# Shaping a nanobody against a creatinase N-terminal domain

A protein surface that mixes charged side chains, exposed backbone and greasy patches poses a problem of chemical matching. A binder must replace the water around polar groups with suitable partners while fitting closely against the nonpolar ones. Such a surface was presented by the target here, a creatinase N-terminal domain-containing protein from Eubacteriales.

Target sequence: MKYDSNRENVQIAAAWLREMGYDAWLTATRERSDPAVKAIFGSVVVGSGVYLVTKEGKAYLVANAIDVQEGRDSGVFDESRVYSGNFDEVTRQLFTDTLSGGTDEHPKLICLNYSAENPLADGMKLGLWKKLMKLLPNGCDFRPSTPLYSQLKLD

Starting nanobody (VHH): QVQLQESGGGLVQAGGSLRLSCAASEHPFRFRAMGWFRQAPGKEREFVAAIDNVFDDTYYADSVKGRFTISRDNAKRTQYLQMSSLKPEDTAVYYCAARRRRGPPRVAEGYRYWGQGTQVTVSS

The predicted pose of the binder on its target:
Amino acid sequence: MKYDSNRENVQIAAAWLREMGYDAWLTATRERSDPAVKAIFGSVVVGSGVYLVTKEGKAYLVANAIDVQEGRDSGVFDESRVYSGNFDEVTRQLFTDTLSGGTDEHPKLICLNYSAENPLADGMKLGLWKKLMKLLPNGCDFRPSTPLYSQLKLD
Amino acid sequence: QVQLQESGGGLVQAGGSLRLSCAASEHPFRFRAMGWFRQAPGKEREFVAAIDNVFDDTYYADSVKGRFTISRDNAKRTQYLQMSSLKPEDTAVYYCAARRRRGPPRVAEGYRYWGQGTQVTVSS
């Protein structure tokens, strides 16, 4: 089926997160800023978008109303949240719902797309990341997603 | 409860090699960094090497750079310090350590979890 490999990528990522001891993989884009997103998730948000995979195998999309429909139709995301001028509020609520409860001793470990070695795994723009940091709950820390990319299906 | 256990110390002649191991009770990537420190008799504890899991960077004291290599095997939950071209000055108790908080990887005060230490003695 059209989105079979993209649904598989979610499960590949979730298994990898569990093997590494990580809690979530957070991809975010603005103006299609991460070139691998469409190959990974099957669709891309042209405006601002968030693509979150948890170690439990749940996938979440944050998109505007125009861009959200393909993601909903694909079956890749278990939940899609729609914003209309309130991207920050919708994204903060998703992060609160999925990434809360971390502490200094037991942080939530969130993988981000930054890599000195693999440009394909380096799609998180610094400015977007700084914005997202203000939306995350306390008790989060970060790890690179680079090793995951060798396992993903990118055709 | 985090536990770290060093092994692999011993007596070796100058110019020789030795590999230290540090087994961890939890997955090494849960820590922000893991490292090695050493303390020779009558001297302060000093930084040797560390791996930073946020940026996948390695750090070495100038005195060991080029001779020591830090690495890890995540399936075995083990960190390694490969020591080559050993000198009598490398004689010390070597400690494995791990940290969760942000901060400079070279600074011992940021590391909350410590092993018991393993003796390395380099004879001339």

All structures and outcomes below were computer predictions, not laboratory measurements. Residues are numbered sequentially along each chain, without an antibody numbering scheme.

In the starting model, the backbone of binder residues 29 to 31, in CDR1, hydrogen-bonded to R143 on a target strand. CDR2 reached target Y114, and CDR3 arginines met the acidic target loop bearing D104 and E105. Each round mutated the running best, initially this design, and was compared with it.

## Round 1: R30→L and V54→L

Checked in silico, R30→L with V54→L looked like a large downgrade, and the pair was dropped. In CDR1, R30 had formed a salt bridge with target D23 and hydrogen bonds to the backbone of G21 and P107, which a leucine side chain cannot do. V54, in CDR2, had bonded through its backbone to target Y114. The variant could not be placed reliably, and neither mutation could be blamed alone.

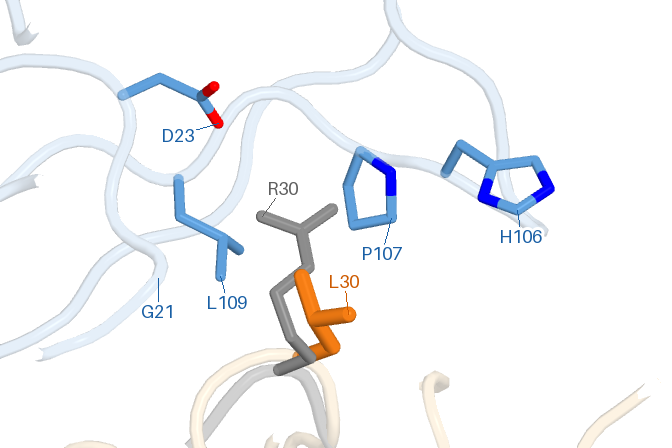
R30→L laid onto the earlier pose near target G21, D23, P107 and L109, with the old side chain gray, the new one orange and target residues blue. Dashes in these pictures mark polar contacts in a single prediction; the text counts only contacts that most of the models share.

## Round 2: R32→V and D56→S

Introduced into the running best, R32→V and D56→S produced a large predicted loss of binding and were discarded. Valine could not replace the salt bridge from CDR1 R32 to target D141, whereas D56 in CDR2 had only grazed target P144. The charge pair was the likelier casualty, but the mutations were not separated and no dependable binding geometry emerged.

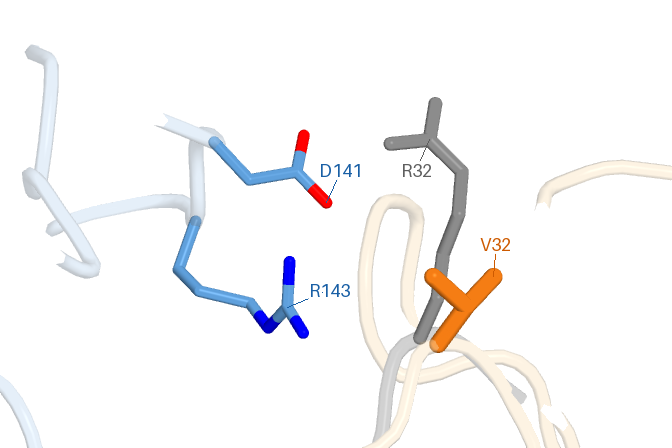
R32→V beside target D141 and R143.

## Round 3: N53→D

The N53→D variant was predicted to bind far worse and was set aside. N53, in CDR2, had rested against target R143. Although aspartate might seem a natural partner for arginine, the complex became uncertain. One possible reason was the cost of stripping water from a carboxylate close to the acidic target D141.

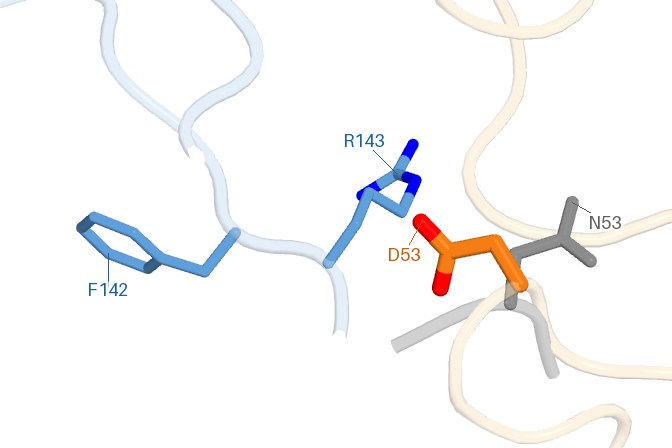
N53→D superimposed on the earlier pose, near target F142 and R143.

## Round 4: F29→L

With F29→L in the binder, binding was expected to stay about the same, so F29 remained. Leucine preserved this CDR1 position's packing against target M20 and Y22 and its backbone bond to R143. Elsewhere, binder F55 gained contact with target W129, and binder R102 with C140 and D141. Binder R30 lost its links to target D23 and P107, and binder Y113 its bond to E105.

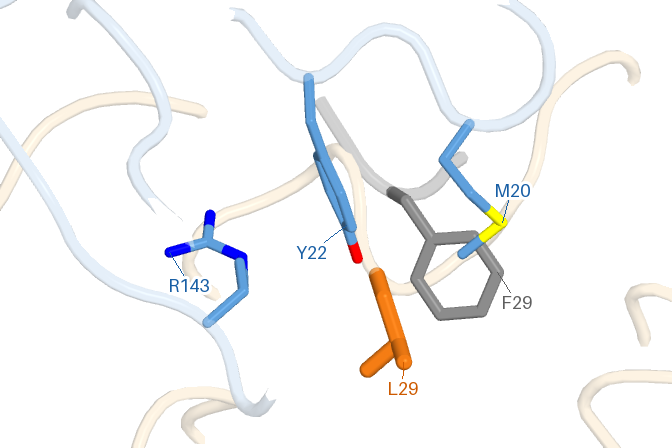
F29→L among target M20, Y22 and R143.

## Round 5: F29→D

On computational inspection, F29→D looked like an upgrade, and it became the running best. Aspartate kept the backbone bond to target R143 but gave up the packing on Y22, retaining at most a marginal contact with M20. The gains and losses elsewhere matched those seen with leucine, so the contacts did not explain the improvement. A large hydrophobic side chain was apparently unnecessary here.

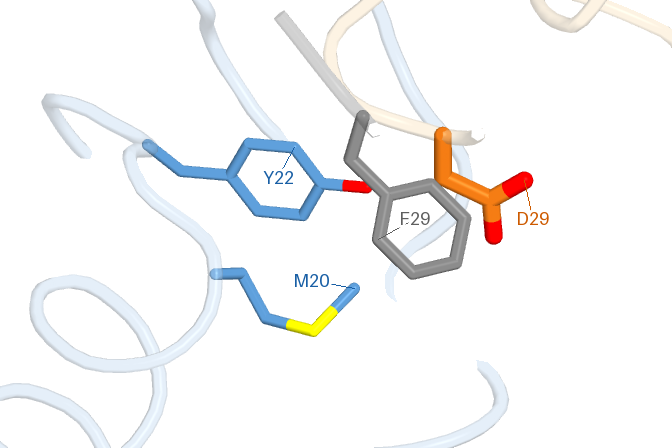
F29→D next to target M20 and Y22.

## Round 6: R32→H and A108→E

Together, R32→H and A108→E brought a predicted gain in binding, and both were carried forward. Histidine replaced the salt bridge to target D141 with a hydrogen bond from a shorter, less flexible side chain. Position 108, in CDR3, had no lasting target contact before or after.

Binder R102 traded its own salt bridge with D141 for packing, binder R101 paired with target D104, and binder R30 bonded to the target M20 backbone. H32 was the more direct explanation, but an indirect contribution from E108 could not be excluded.

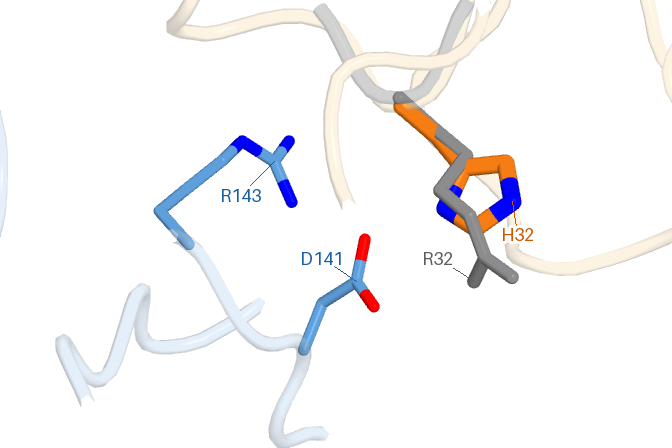
R32→H facing target D141 and R143.

## Round 7: D29→H

The D29→H variant bound better in the prediction and took over as the running best. Histidine kept the backbone bond to target R143, packed against both M20 and Y22, and added a hydrogen bond to the M20 backbone. A flat ring with polar nitrogens plausibly suited this helix end, where nonpolar side chains lay beside exposed backbone. Binder H27 lost its packing on M20, while binder R101 gained a backbone-to-backbone bond with target D104.

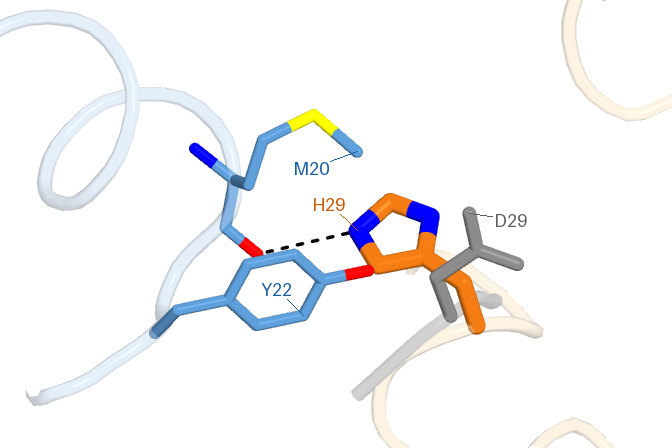
D29→H against target M20 and Y22.

## Round 8: R30→T

When R30→T was introduced, predicted binding stayed about level, and R30 was retained. Threonine gave up arginine's bond to the target M20 backbone and its packing on G21, leaning on L109 instead. The backbone bond to target R143 survived, suggesting that this position did not need a long, charged side chain.

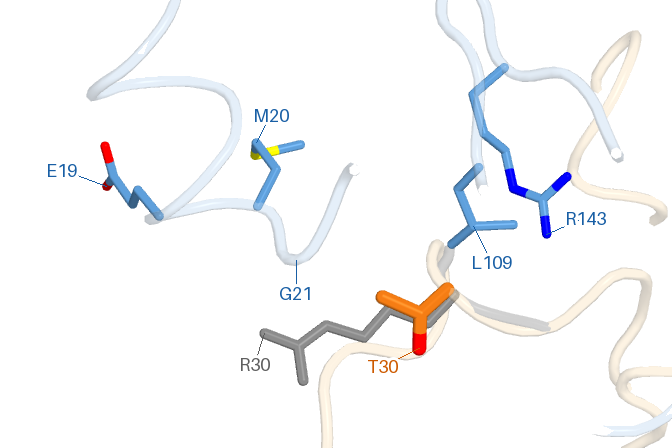
R30→T with target E19, M20, G21, L109 and R143.

## Round 9: R30→S and H32→R

Evaluated by computation, R30→S with H32→R appeared much weaker and was rejected. Serine kept only the backbone bond to target R143, without the packing that arginine or threonine had supplied. R32 restored the salt bridge to target D141 but lacked histidine's packing there. Binder H29 also lost its bond to target M20, and binder R101 its bonds to D104, despite new contacts nearby. Either mutation could have disturbed the fit.

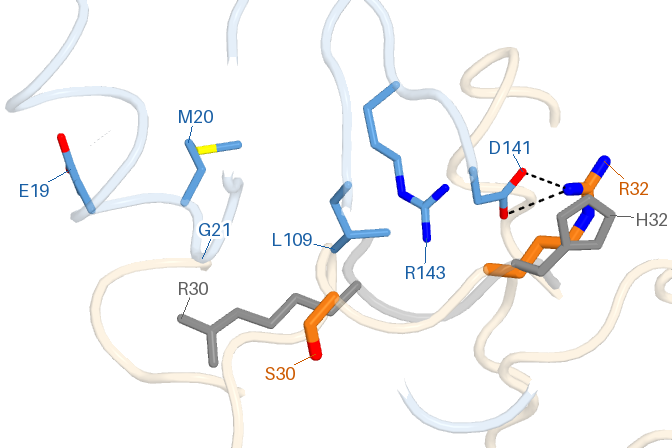
R30→S and H32→R near target M20, G21, L109, D141 and R143.

## Round 10: F31→R and R102→K

Added to the running best, F31→R and R102→K caused a steep fall in predicted binding and were not kept. No credible arrangement of the complex was found. F31 had bonded through its backbone to target R143, and arginine there may have brought like charges together. In CDR3, R102 had bonded to the target C140 backbone and packed on D141, contacts that lysine might not reproduce without the flat guanidinium group.

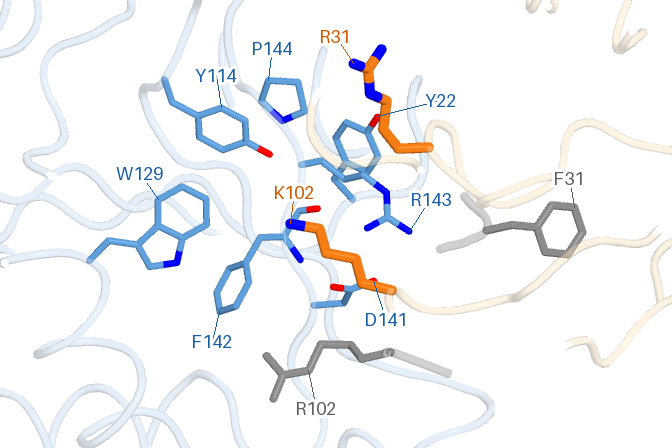
F31→R and R102→K overlaid on the earlier pose, near target Y114, W129 and D141 through P144.

## Round 11: H32→Y and Y113→N

The variant carrying H32→Y and Y113→N was modelled as a far poorer binder and was abandoned. The larger tyrosine only brushed target D141 and R143, losing histidine's hydrogen bond. In CDR3, the shorter asparagine no longer reached target E105. Binder H27 gained contacts with target E19 and M20, but binder H29 and R30 lost their bonds to M20, and F55 left target W129. The damage was too widespread to assign to one mutation.

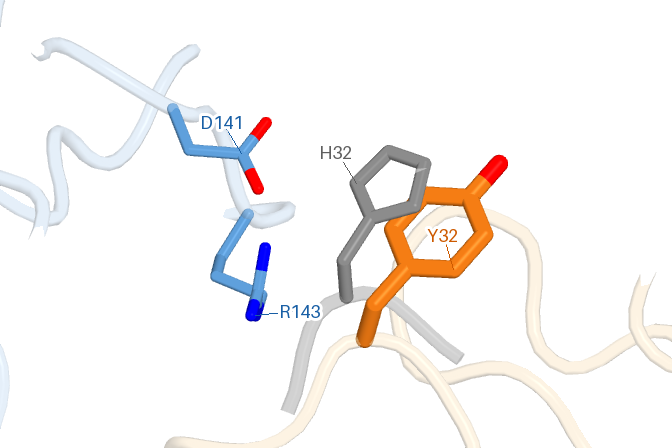
H32→Y alongside target D141 and R143.

## Round 12: R112→A

With R112→A in place, binding was expected to change little, and the running best stood. This CDR3 arginine had packed against target E105 and formed a salt bridge with it, whereas alanine made only a glancing contact. Binder R101 picked up a salt bridge to E105, which probably compensated.

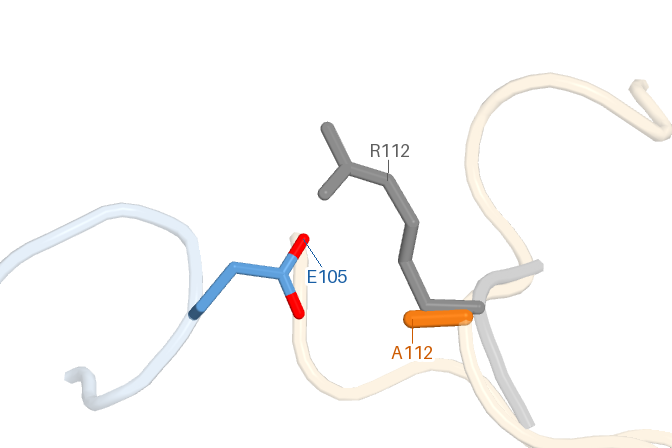
R112→A opposite target E105.

## Round 13: V54→F

In silico, V54→F looked like a severe downgrade, so valine stayed. Phenylalanine kept the backbone bond to target Y114 and added packing on Y114 and F142. However, the neighboring binder F55 lost its packing on both Y114 and W129, and binder R30 exchanged its bond to target M20 for contact with L109. The extra bulk seemed to displace a better-placed ring.

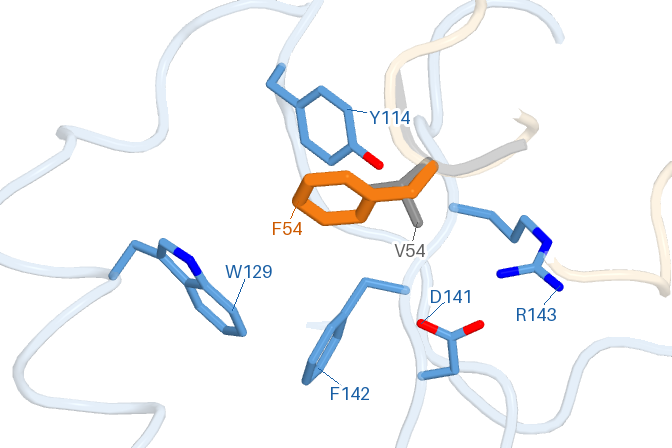
V54→F amid target Y114, W129, D141, F142 and R143.

## Round 14: H29→F

Applied to the running best, H29→F produced a predicted loss of binding and was not adopted. Phenylalanine packed on target M20 and Y22 and kept the backbone bond to R143, but its ring could not hydrogen-bond to the M20 backbone. With no other contact changing, that bond was the likeliest source of histidine's advantage.

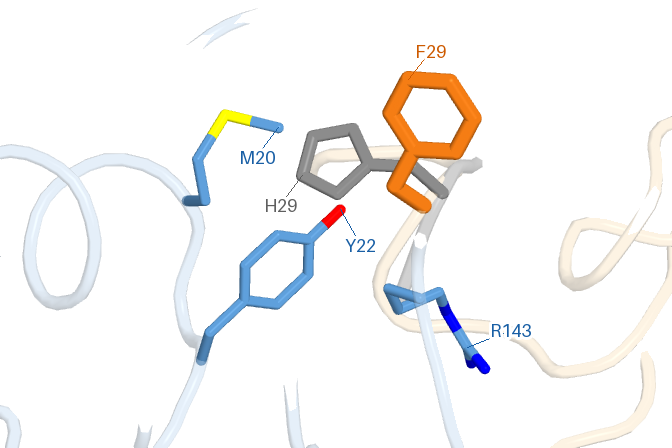
H29→F beside target M20, Y22 and R143.

## Round 15: F31→Y and F55→Y

The F31→Y and F55→Y variant was computed to bind much less well, and both phenylalanines were kept. Y31 preserved the backbone bond to target R143, while Y55 still touched target Y114 but lost W129. Binder R30 shifted its bond from target M20 to G21, and binder R101 lost its backbone bond to D104. Either added hydroxyl may have lacked room or a polar partner.

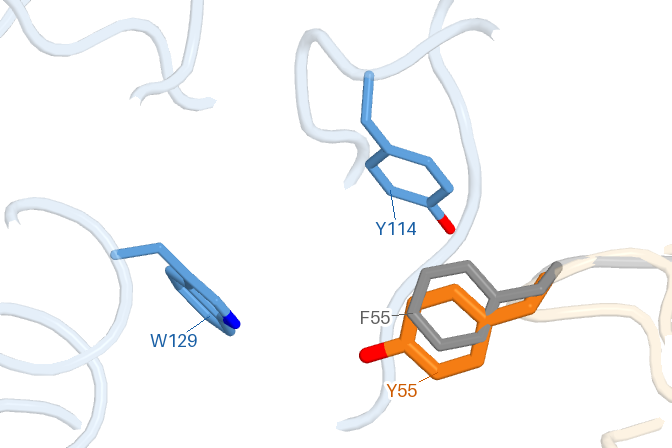
F55→Y near target Y114 and W129.

## Round 16: R100→K

After R100→K was introduced, expected binding remained much the same, and R100 stayed. Lysine preserved this CDR3 position's positive charge and its packing on target E105, but lost the hydrogen bond to the E105 backbone. That bond apparently contributed little.

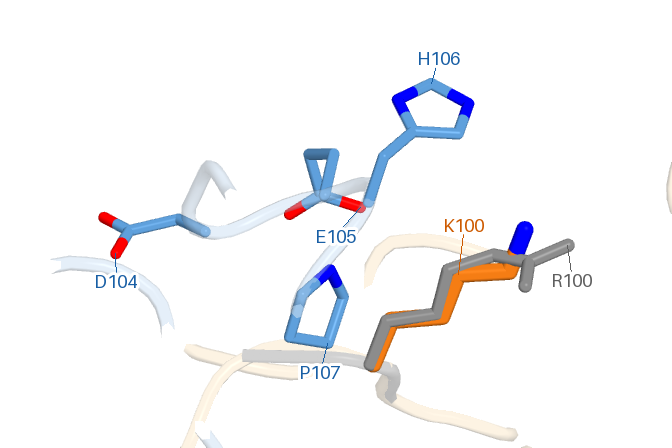
R100→K by target D104, E105, H106 and P107.

## What this target wants from a binder

The best design overall came from round 7 and carried F29→H, R32→H and A108→E. Its interface was modelled with confidence, and it was predicted to bind far better than the starting nanobody.

Final sequence: QVQLQESGGGLVQAGGSLRLSCAASEHPHRFHAMGWFRQAPGKEREFVAAIDNVFDDTYYADSVKGRFTISRDNAKRTQYLQMSSLKPEDTAVYYCAARRRRGPPRVEEGYRYWGQGTQVTVSS

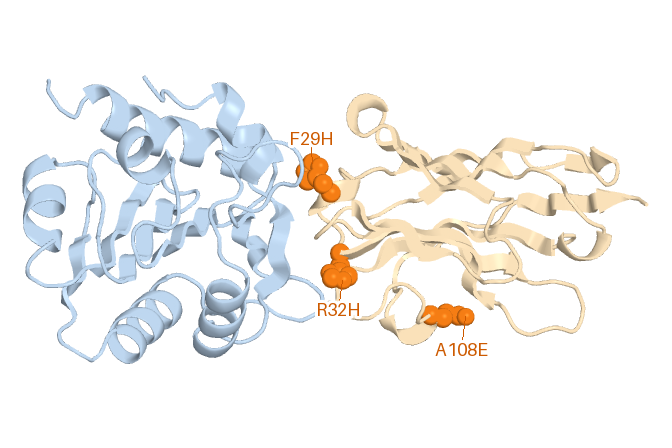
The final complex, with the target pale blue, the binder pale orange and side chains that differ from the start as orange spheres.

The predictions favored a CDR1 whose backbone at positions 29 to 31 bonded to target R143. Position 29 did best with histidine, which could both pack and hydrogen-bond at target M20. Position 30 accepted arginine or threonine. Histidine at 32 appeared to suit target D141, although it was never tested alone.

In CDR2, the models favored neutral N53 against target R143, compact V54, and F55 on target Y114 and W129. In CDR3, they retained R102 at target C140 and D141, R101 at D104, and Y113 at E105. Lysine at 100 and alanine at 112 were each tolerated.

The clearest changes to avoid were aspartate at binder position 53, phenylalanine at 54, and a return to phenylalanine at 29. Replacing F31, F55, R102 or Y113 also looked risky, though only paired mutations supported this. Overall, the predictions favored well-placed hydrogen bonds and undisturbed packing over added charge or bulk.